Q: The target is a carrier domain-containing protein from an unclassified Aureimonas: MSHPQCDVVLAQVLHAVADVLNVPKTEIGIDTRAADLEAWDSFGHVRIVLALEQLFAVELSMAEIEAADSIAGLVSVIEAAGRRAEARPDQ

The starting binder is a nanobody: QVQLVETGGGLVQAGGSLRLSCAASGNTLSGDDLGWFRQAPGKQRELVAAISKDGKTKYADSVKGRFTISRDNTKGSVYLQMNSLKPEDTAVYYCAAITPLSGYRPSVYWGRGTQVTVSS

The predicted pose of the binder on its target:
Amino acid sequence: MSHPQCDVVLAQVLHAVADVLNVPKTEIGIDTRAADLEAWDSFGHVRIVLALEQLFAVELSMAEIEAADSIAGLVSVIEAAGRRAEARPDQ
Amino acid sequence: QVQLVETGGGLVQAGGSLRLSCAASGNTLSGDDLGWFRQAPGKQRELVAAISKDGKTKYADSVKGRFTISRDNTKGSVYLQMNSLKPEDTAVYYCAAITPLSGYRPSVYWGRGTQVTVSS
């Protein structure tokens, strides 16, 4: 179910991925997997993660980076990382 | 656990050259995609050059024609030859090893970085 906050995160993730990979935003959506895009190779994946970590001010664990092989996966790990940051204010 | 160690950084005059090397302790890296990233103060870490396990290469537009990435799978090493260096190339350079996304979850290993400083 769409939620205004979830829609904002999705839009930001889509923009970042399109920008990093230099692909038209119209060619990607929530169901796009890394395997669907030639430009989304292992280094493209790392570039996406670095951009998202900076954009959302979060840190992703190695397990989260490894699990996030789709737009939906990236949204999910970003939302989980955001929840961790809110539950444990910056020290 | 894999540890990546970069060498070859330093101070160089603009127009000069440096060759960076990176090797893994306890692993050959032959099954991984390899690359060099860099991070200047206050900026995001960015990809400089990459070489796949099959030898395909990619370069950032800012370094094409000046930098060359190569790998030696028998030594488990990756190299970055940097020619015609500019002050804007000043950064900490990081070696990275990444498992391919061909049906696997990726694992990322970073080196500790080596400083490259290009004076004008």
């Amino acid at each position: 179910m769409s939620h205004p906050q979830c829609d904002v995160v999705l839009a930001q993730v889509l923009h970042a991925v399109a920008d990093v990979l230099n692909v038209p935003k119209t060619e990607i959506g929530i169901d796009t997997r890394a395997a669907d895009l030639e430009a989304w190779d292992s280094f493209g994946h790392v570039r996406i993660v670095l951009a998202l970590e900076q954009l959302f001010a979060v840190e992703l664990s190695m397990a989260e980076i490894e699990a996030a092989d789709s737009i939906a996966g990236l949204v999910s790990v970003i939302e989980a990382a955001g929840r961790r940051a809110e539950a444990r204010p910056d020290q | 656990q894999v540890q990546l160690v970069e060498t070859g950084g330093g101070l160089v005059q603009a127009g000069g050259s440096l060759r960076l090397s990176c090797a893994a302790s306890g692993n050959t890296l032959s099954g991984d995609d390899l690359g060099w990233f860099r991070q200047a103060p206050g900026k995001q870490r960015e990809l400089v050059a990459a070489i796949s396990k099959d030898g395909k290469t990619k370069y950032a537009d800012s370094v094409k024609g000046r930098f060359t990435i190569s790998r030696d799978n028998t030594k488990g090493s990756v190299y970055l030859q940097m020619n015609s260096l500019k002050p804007e190339d000043t950064a900490v350079y990081y070696c990275a090893a990444i498992t391919p996304l061909s049906g696997y979850r990726p694992s990322v290993y970073w080196g500790r970085g080596t400083q490259v400083t290009v004076s004008s």

Where do they meet?

A: On a mostly helical face, where the target's Phe43, Val46 and Leu50 form a hydrophobic patch flanked by polar Asp41, Ser42, His45 and Glu66. The binder uses its framework and all three CDR loops. Numbering runs sequentially along each chain, not by an antibody scheme. Every structure and binding effect here is computed, not measured.

Q: The first trial makes Ile98Phe and Pro100Ser in CDR3. Ile98 rests on the target's Ser42, Phe43 and Val46, and Pro100 grazes Ser42. Is this bad news for predicted binding?

A: Yes, it's bad news, and no reliable pose emerges. A bulky ring may not fit where isoleucine does, though losing the rigid proline could also matter.

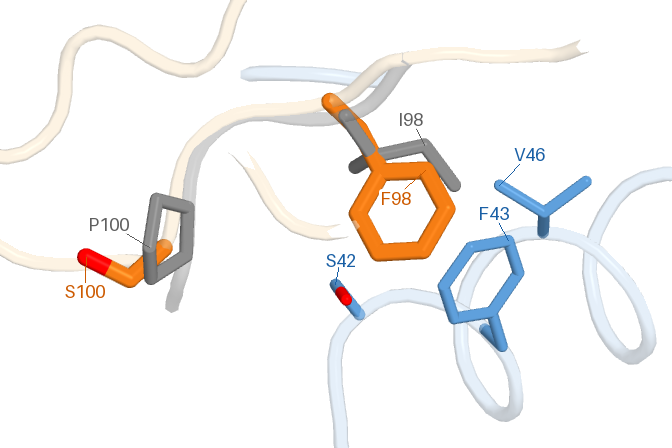
Ile98Phe and Pro100Ser laid onto the earlier pose, with old side chains gray, new ones orange and the target's Ser42, Phe43 and Val46 blue. Dashes in these pictures mark polar contacts in a single prediction; the description keeps to bonds found in a majority of the models.

Q: CDR3's Arg105 lies against the target's Glu66. Claim: Arg105Glu is a better predicted binder than the working design. Agree?

A: Disagree; it's predicted to bind worse, with no dependable pose. Putting a negative charge beside Glu66 probably turns attraction into repulsion.

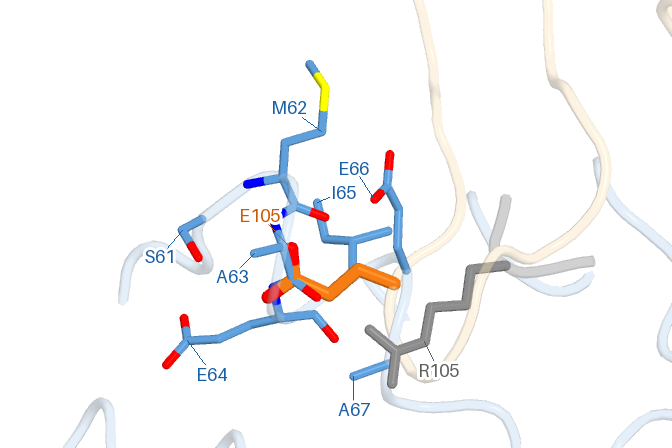
Arg105Glu laid onto the earlier pose, near the target's Glu66.

Q: CDR1's Asp33 hydrogen-bonds to the target's Ser42 and touches Phe43. With Asp33Thr, should we expect improvement?

A: No, expect a decline. The binder's placement becomes uncertain, perhaps because threonine's hydroxyl cannot reproduce the carboxylate's hydrogen bond.

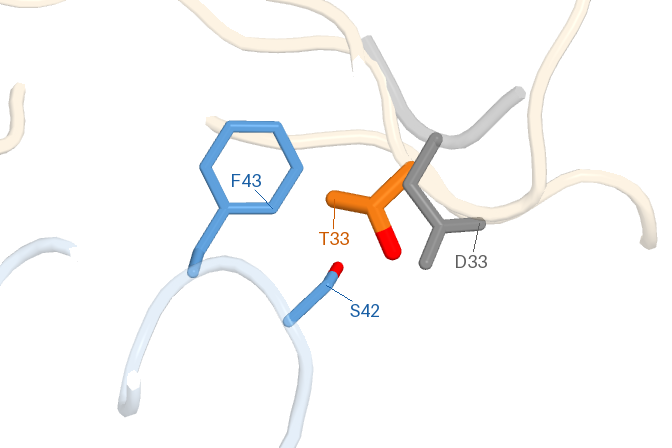
Asp33Thr laid onto the earlier pose, beside the target's Ser42 and Phe43.

Q: Ser52 in CDR2 has no steady contact, Pro100 grazes the target's Ser42, and Pro106 grazes its His45 and Glu66. Is predicted binding impaired by Ser52Thr, Pro100Met and Pro106Val?

A: Not at all; it's enhanced, and this becomes the working design. Met100 settles on the target's Ser42, Val106 on Ser42 and His45, and Thr52 brushes Phe43. The binder's Leu101 and Ser107 gain packing against Glu66, while its Phe37 leaves Phe43. Removing the prolines may let CDR3 fit more closely, but no replacement can be credited alone.

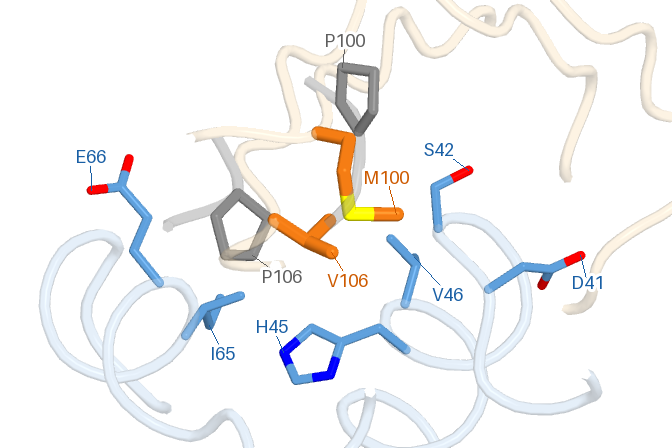
Pro106Val and Pro100Met near the target's Ser42, His45 and Glu66.

Q: Neither CDR1's Asp32 nor CDR2's Lys56 steadily touches the target. Are Asp32Tyr and Lys56Ser bad news for predicted binding?

A: No, they're very good news, and both carry forward. Neither new residue makes steady contact either. The binder's Met100 gains the target's Asp41 and Leu101 loses Glu66, which hardly explains so large a gain.

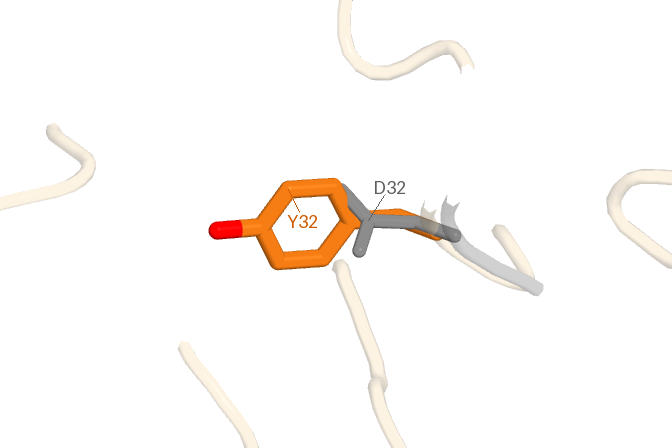
Asp32Tyr, with no target residue close enough to draw.

Q: Asp33 bonds to the target's Ser42, Ile98 covers Ser42, Phe43 and Val46, and CDR3's Ser107 hydrogen-bonds to Glu66. Claim: Asp33Glu, Ile98Thr and Ser107Met improve predicted binding. Agree?

A: Disagree; it's much worse. Glu33 still touches the target's Phe43 but loses the Ser42 bond. Thr98 bonds to Ser42 instead, giving up Val46. Met107 lies against Met62 and Glu66 without a hydrogen bond. Losing both original bonds and some hydrophobic cover probably outweighs the new contacts.

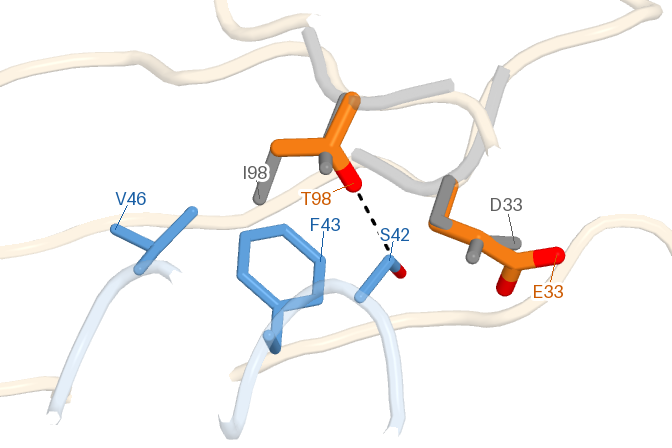
Ile98Thr and Asp33Glu beside the target's Ser42, Phe43 and Val46.

Q: In CDR3, Arg105 now skims the target's Glu66 and Ala67, Ser107 bonds to Glu66, and Tyr109 rests on Met62. Should we expect improvement from Arg105Ile, Ser107Leu and Tyr109Trp?

A: No, expect a steep decline, with no trustworthy pose. Glu66 would face hydrocarbon in place of a positive charge and a hydroxyl, a likely penalty, though the larger tryptophan may contribute.

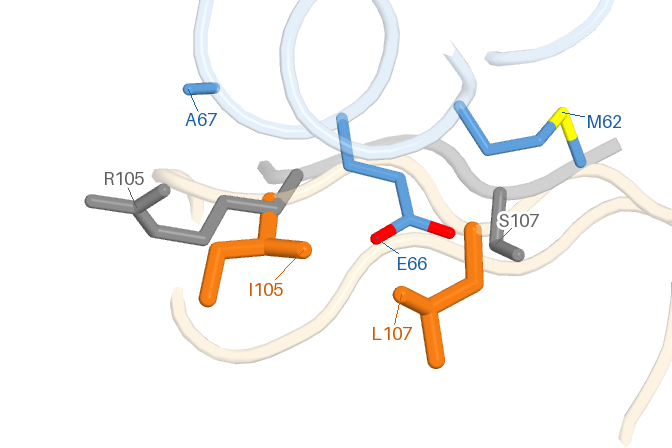
Ser107Leu and Arg105Ile near the target's Met62, Glu66 and Ala67.

Q: Asp33, Ile98 and CDR2's Ala50 all touch the target's Phe43, and the first two also meet Ser42. Is predicted binding impaired by Asp33Glu, Ala50Val and Ile98Leu?

A: Yes, severely, and the pose is unresolved. Each replacement is chemically mild, but together they alter length, bulk and branching around one ring, which may need a close fit.

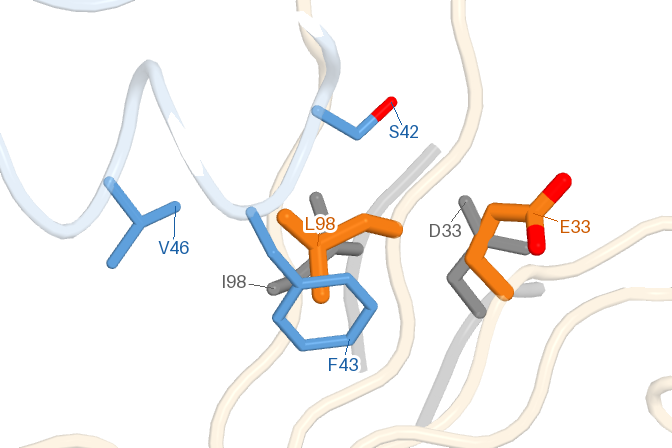
Ile98Leu and Asp33Glu by the target's Ser42, Phe43 and Val46.

Q: Asp33 bonds to the target's Ser42, while CDR2's Lys58, initially salt-bridged to Asp41, now only grazes it. Are Asp33Thr and Lys58Arg bad news for predicted binding?

A: Yes, very bad news, with no settled pose. Asp33Thr already hurts alone, making it the likelier cause; arginine keeps the charge but evidently offers no rescue.

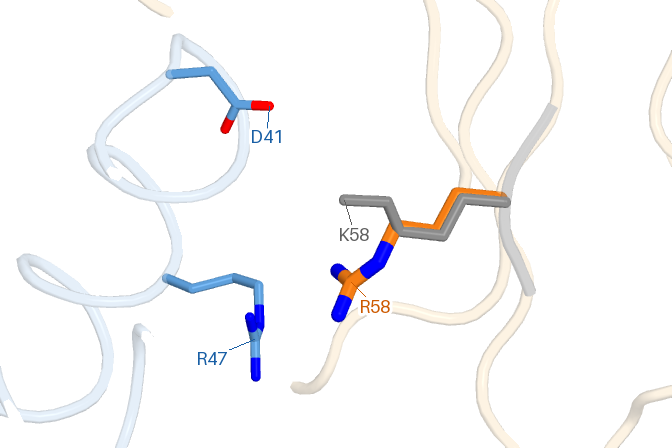
Lys58Arg laid onto the earlier pose, near the target's Asp41 and Arg47.

Q: CDR2's Ile51 only brushes the target's Phe43. Claim: Ile51Leu gives a better predicted binder. Agree?

A: Agree, it's predicted to bind better, and it joins the working design. Leu51 brushes Phe43 just as lightly, so the contacts offer no explanation. Packing within the nanobody may be responsible.

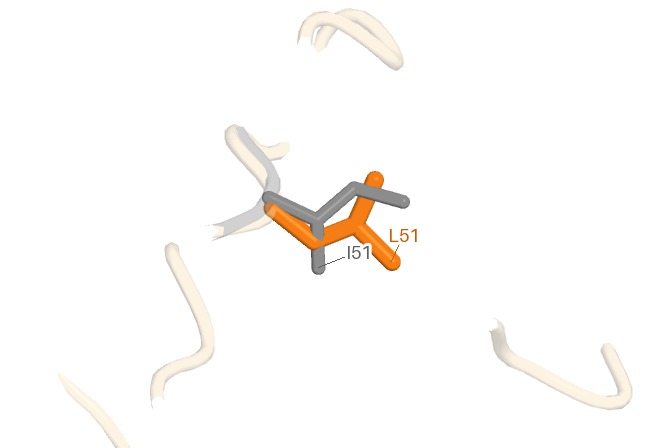
Ile51Leu, with no target residue near enough to show.

Q: CDR3's Tyr104 rests on the target's Ala35, and Ser107 bonds to Glu66. If we introduce Tyr104Phe and Ser107Glu, should we expect improvement?

A: No, expect a large decline, without a credible pose. Glu107 would swap a hydrogen-bond donor for a like charge beside Glu66. That is a plausible cause, but tyrosine's lost hydroxyl cannot be excluded.

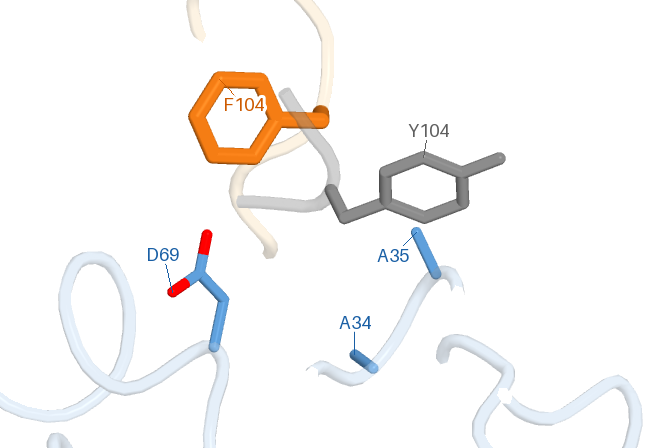
Tyr104Phe near the target's Ala34, Ala35 and Asp69.

Q: CDR2's Thr57 and CDR3's Thr99 and Leu101 have no steady target contact in the working design. Is predicted binding impaired by Thr57Ile, Thr99Leu and Leu101Thr?

A: Not at all; it's enhanced, and all three are kept. None of the new residues holds a contact either, so any effect is presumably indirect, perhaps through loop shape.

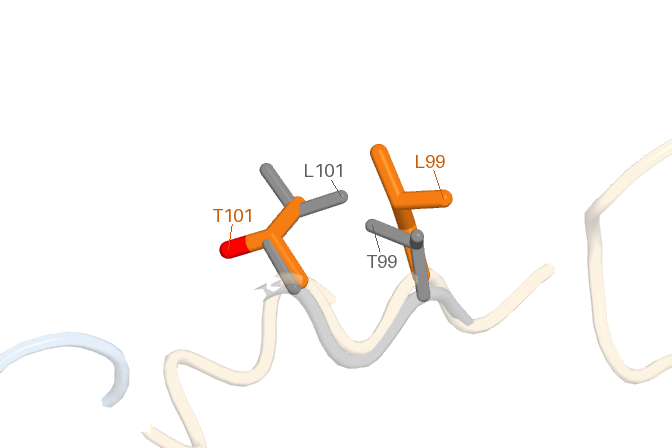
Leu101Thr and Thr99Leu, with no target residue within drawing range.

Q: In CDR3, Val106 sits on the target's His45 and Val108 on its Val46. Are Val106Trp and Val108Lys bad news for predicted binding?

A: Yes, very bad news; no convincing pose is found. Tryptophan may crowd His45, and lysine would bring a charge to the hydrophobic patch. Either could be responsible.

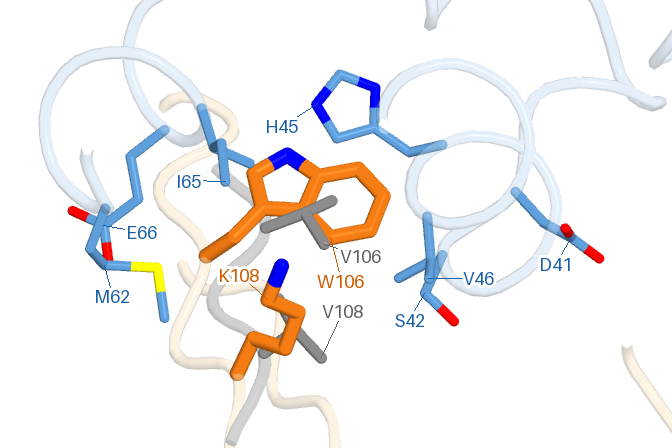
Val106Trp and Val108Lys near the target's His45 and Val46.

Q: Asp33 meets the target's Ser42 and Phe43, and Tyr104 now covers Ala34 and Ala35. Claim: Asp33Tyr with Tyr104Val improves predicted binding. Agree?

A: Disagree; it's far worse, and the pose is uncertain. Tyrosine probably cannot fit and bond where aspartate does, while valine may be too short to reach the alanines.

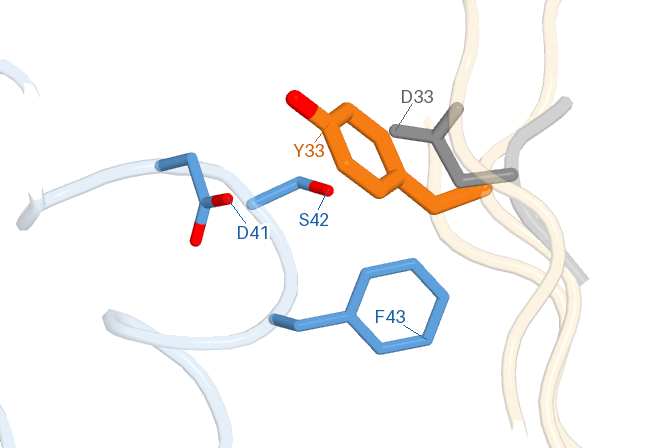
Asp33Tyr laid onto the earlier pose, beside the target's Asp41, Ser42 and Phe43.

Q: Thr52 just grazes the target's Phe43. Should we expect improvement from Thr52Phe?

A: No, expect no meaningful change, so threonine stays. Phe52 lies against the target's Asp41 and Phe43, and the binder's Lys58 regains its Asp41 salt bridge, while framework Gln44 loses the target's Ala51. There seems to be room here, but added contact brings no net benefit.

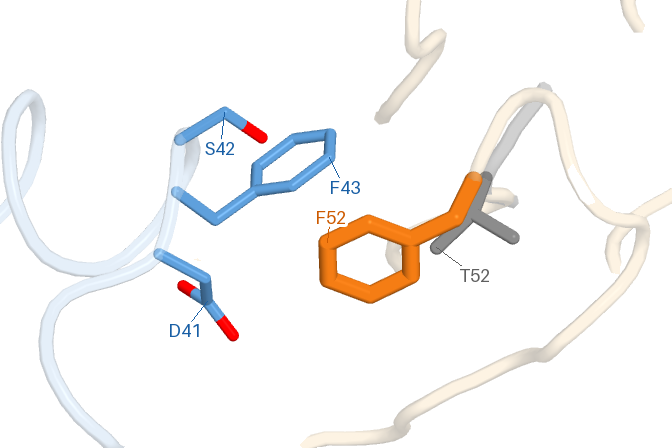
Thr52Phe next to the target's Asp41, Ser42 and Phe43.

Q: Ala50 touches the target's Phe43, and Tyr104 its Ala34 and Ala35. Is predicted binding impaired by Ala50Phe and Tyr104Phe?

A: Yes, heavily, and the pose shifts. Phe50 meets the target's Ser42 and Phe43, while Phe104 meets Ala34, Trp40, His45 and Asp69. Despite further new contacts, the binder's Asp33 loses Phe43, Gln44 loses Ala51 and Leu47 loses Arg47. The ring at position 50 may push the binder out of place, though its effect isn't isolated.

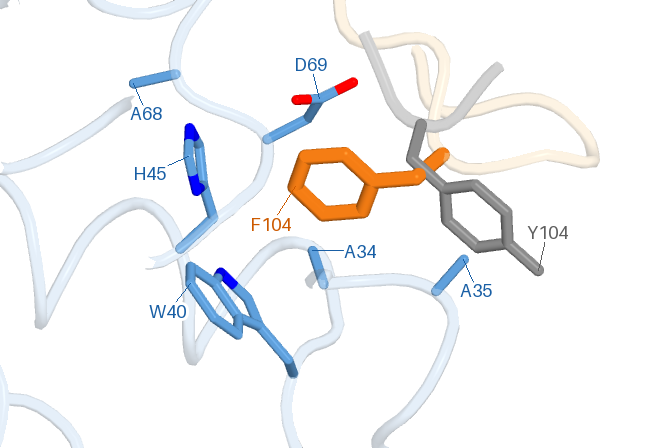
Tyr104Phe among the target's Ala34, Ala35, Trp40, His45 and Asp69.

Q: Is Ala50Ile alone, replacing the methyl group against the target's Phe43, bad news for predicted binding?

A: Yes, very bad news, with no reliable pose. This isolates position 50: the space beside Phe43 appears too tight for a larger side chain, even a hydrophobic one.

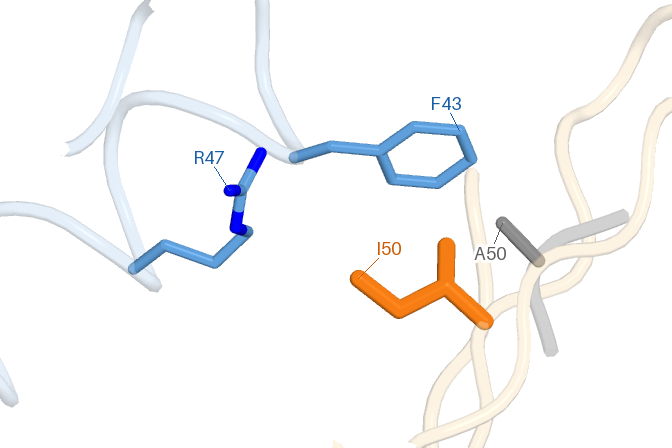
Ala50Ile by the target's Phe43 and Arg47.

Q: Ala50 rests on the target's Phe43 and Thr52 skims it. Claim: Ala50Met with Thr52Leu is a better predicted binder. Agree?

A: Disagree; it's predicted to bind far worse. Both new residues touch Phe43, but the pose moves. The binder's Gln44 and Arg45 bond to the target's Glu53, while Gln44 leaves Ala51 and Gln54, and Asp33 leaves Phe43. Since position 52 tolerates phenylalanine, crowding by Met50 is the likelier cause.

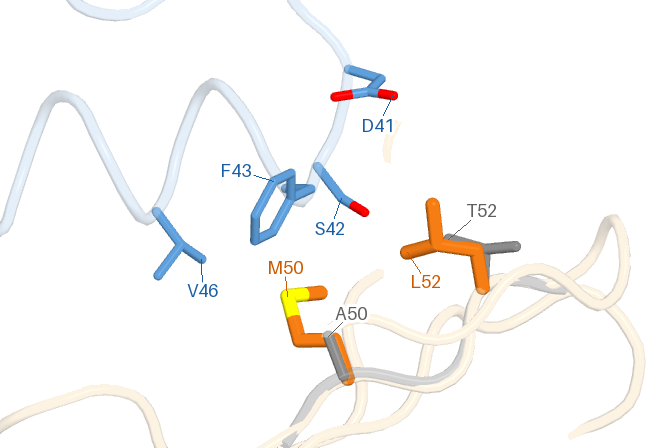
Ala50Met and Thr52Leu near the target's Phe43, with the old binder laid onto the new pose.

Q: Asp33 bonds to the target's Ser42, CDR1's Gly35 grazes Phe43, and Val108 sits on Val46. Should we expect improvement from Asp33Gly, Gly35Asp and Val108Thr?

A: No, expect a sharp decline, with no dependable pose. Glycine removes the side chain that bonds to Ser42, and the other replacements bring polar groups to the hydrophobic patch. All could contribute.

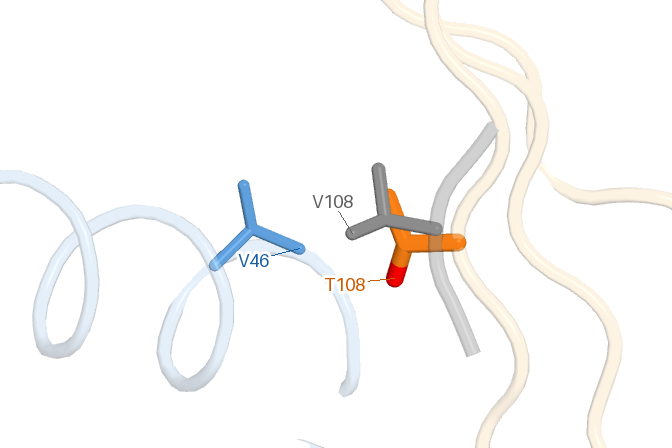
Val108Thr laid onto the earlier pose, beside the target's Val46.

Q: Which design comes out best?

A: The one carrying Asp32Tyr, Ile51Leu, Ser52Thr, Lys56Ser, Thr57Ile, Thr99Leu, Pro100Met, Leu101Thr and Pro106Val. It is predicted to bind far better than the start, with a confidently modelled interface.

Its sequence is: QVQLVETGGGLVQAGGSLRLSCAASGNTLSGYDLGWFRQAPGKQRELVAALTKDGSIKYADSVKGRFTISRDNTKGSVYLQMNSLKPEDTAVYYCAAILMTSGYRVSVYWGRGTQVTVSS

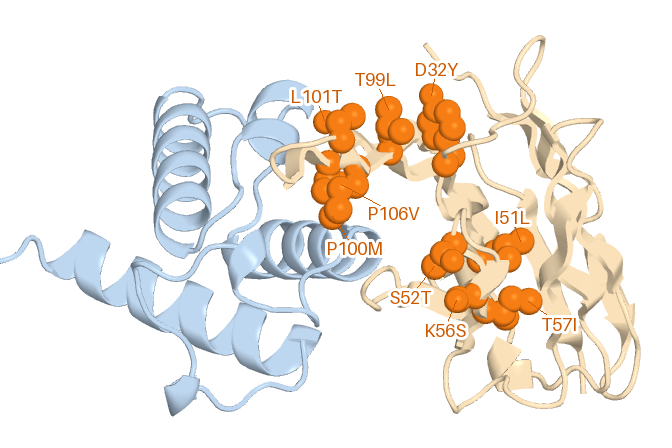
The final complex, with the target pale blue, the binder pale orange and side chains differing from the start as orange spheres.

Q: What does this target want from a binder?

A: The predictions favor a close hydrophobic fit over the target's Phe43, Val46 and Leu50, supplied by the binder's Ile98, Val108, small Ala50 and framework Phe37, Leu47 and Trp110. Around it, they favor Asp33 bonding to the target's Ser42, and positive Arg105 and hydroxyl-bearing Ser107 facing Glu66. The binder's Met100, Tyr104, Val106 and Tyr109 extend the cover to the target's Ser42, Ala34 and Ala35, His45 and Met62, respectively.

They argue against replacing Asp33, enlarging Ala50 or putting acids near Glu66. Changes to Ile98, Tyr104, Ser107 and Val108 also fare poorly, though only in combinations. The predicted gains come from loop positions with little or no steady contact, so they favor preserving the central contacts and varying their surroundings.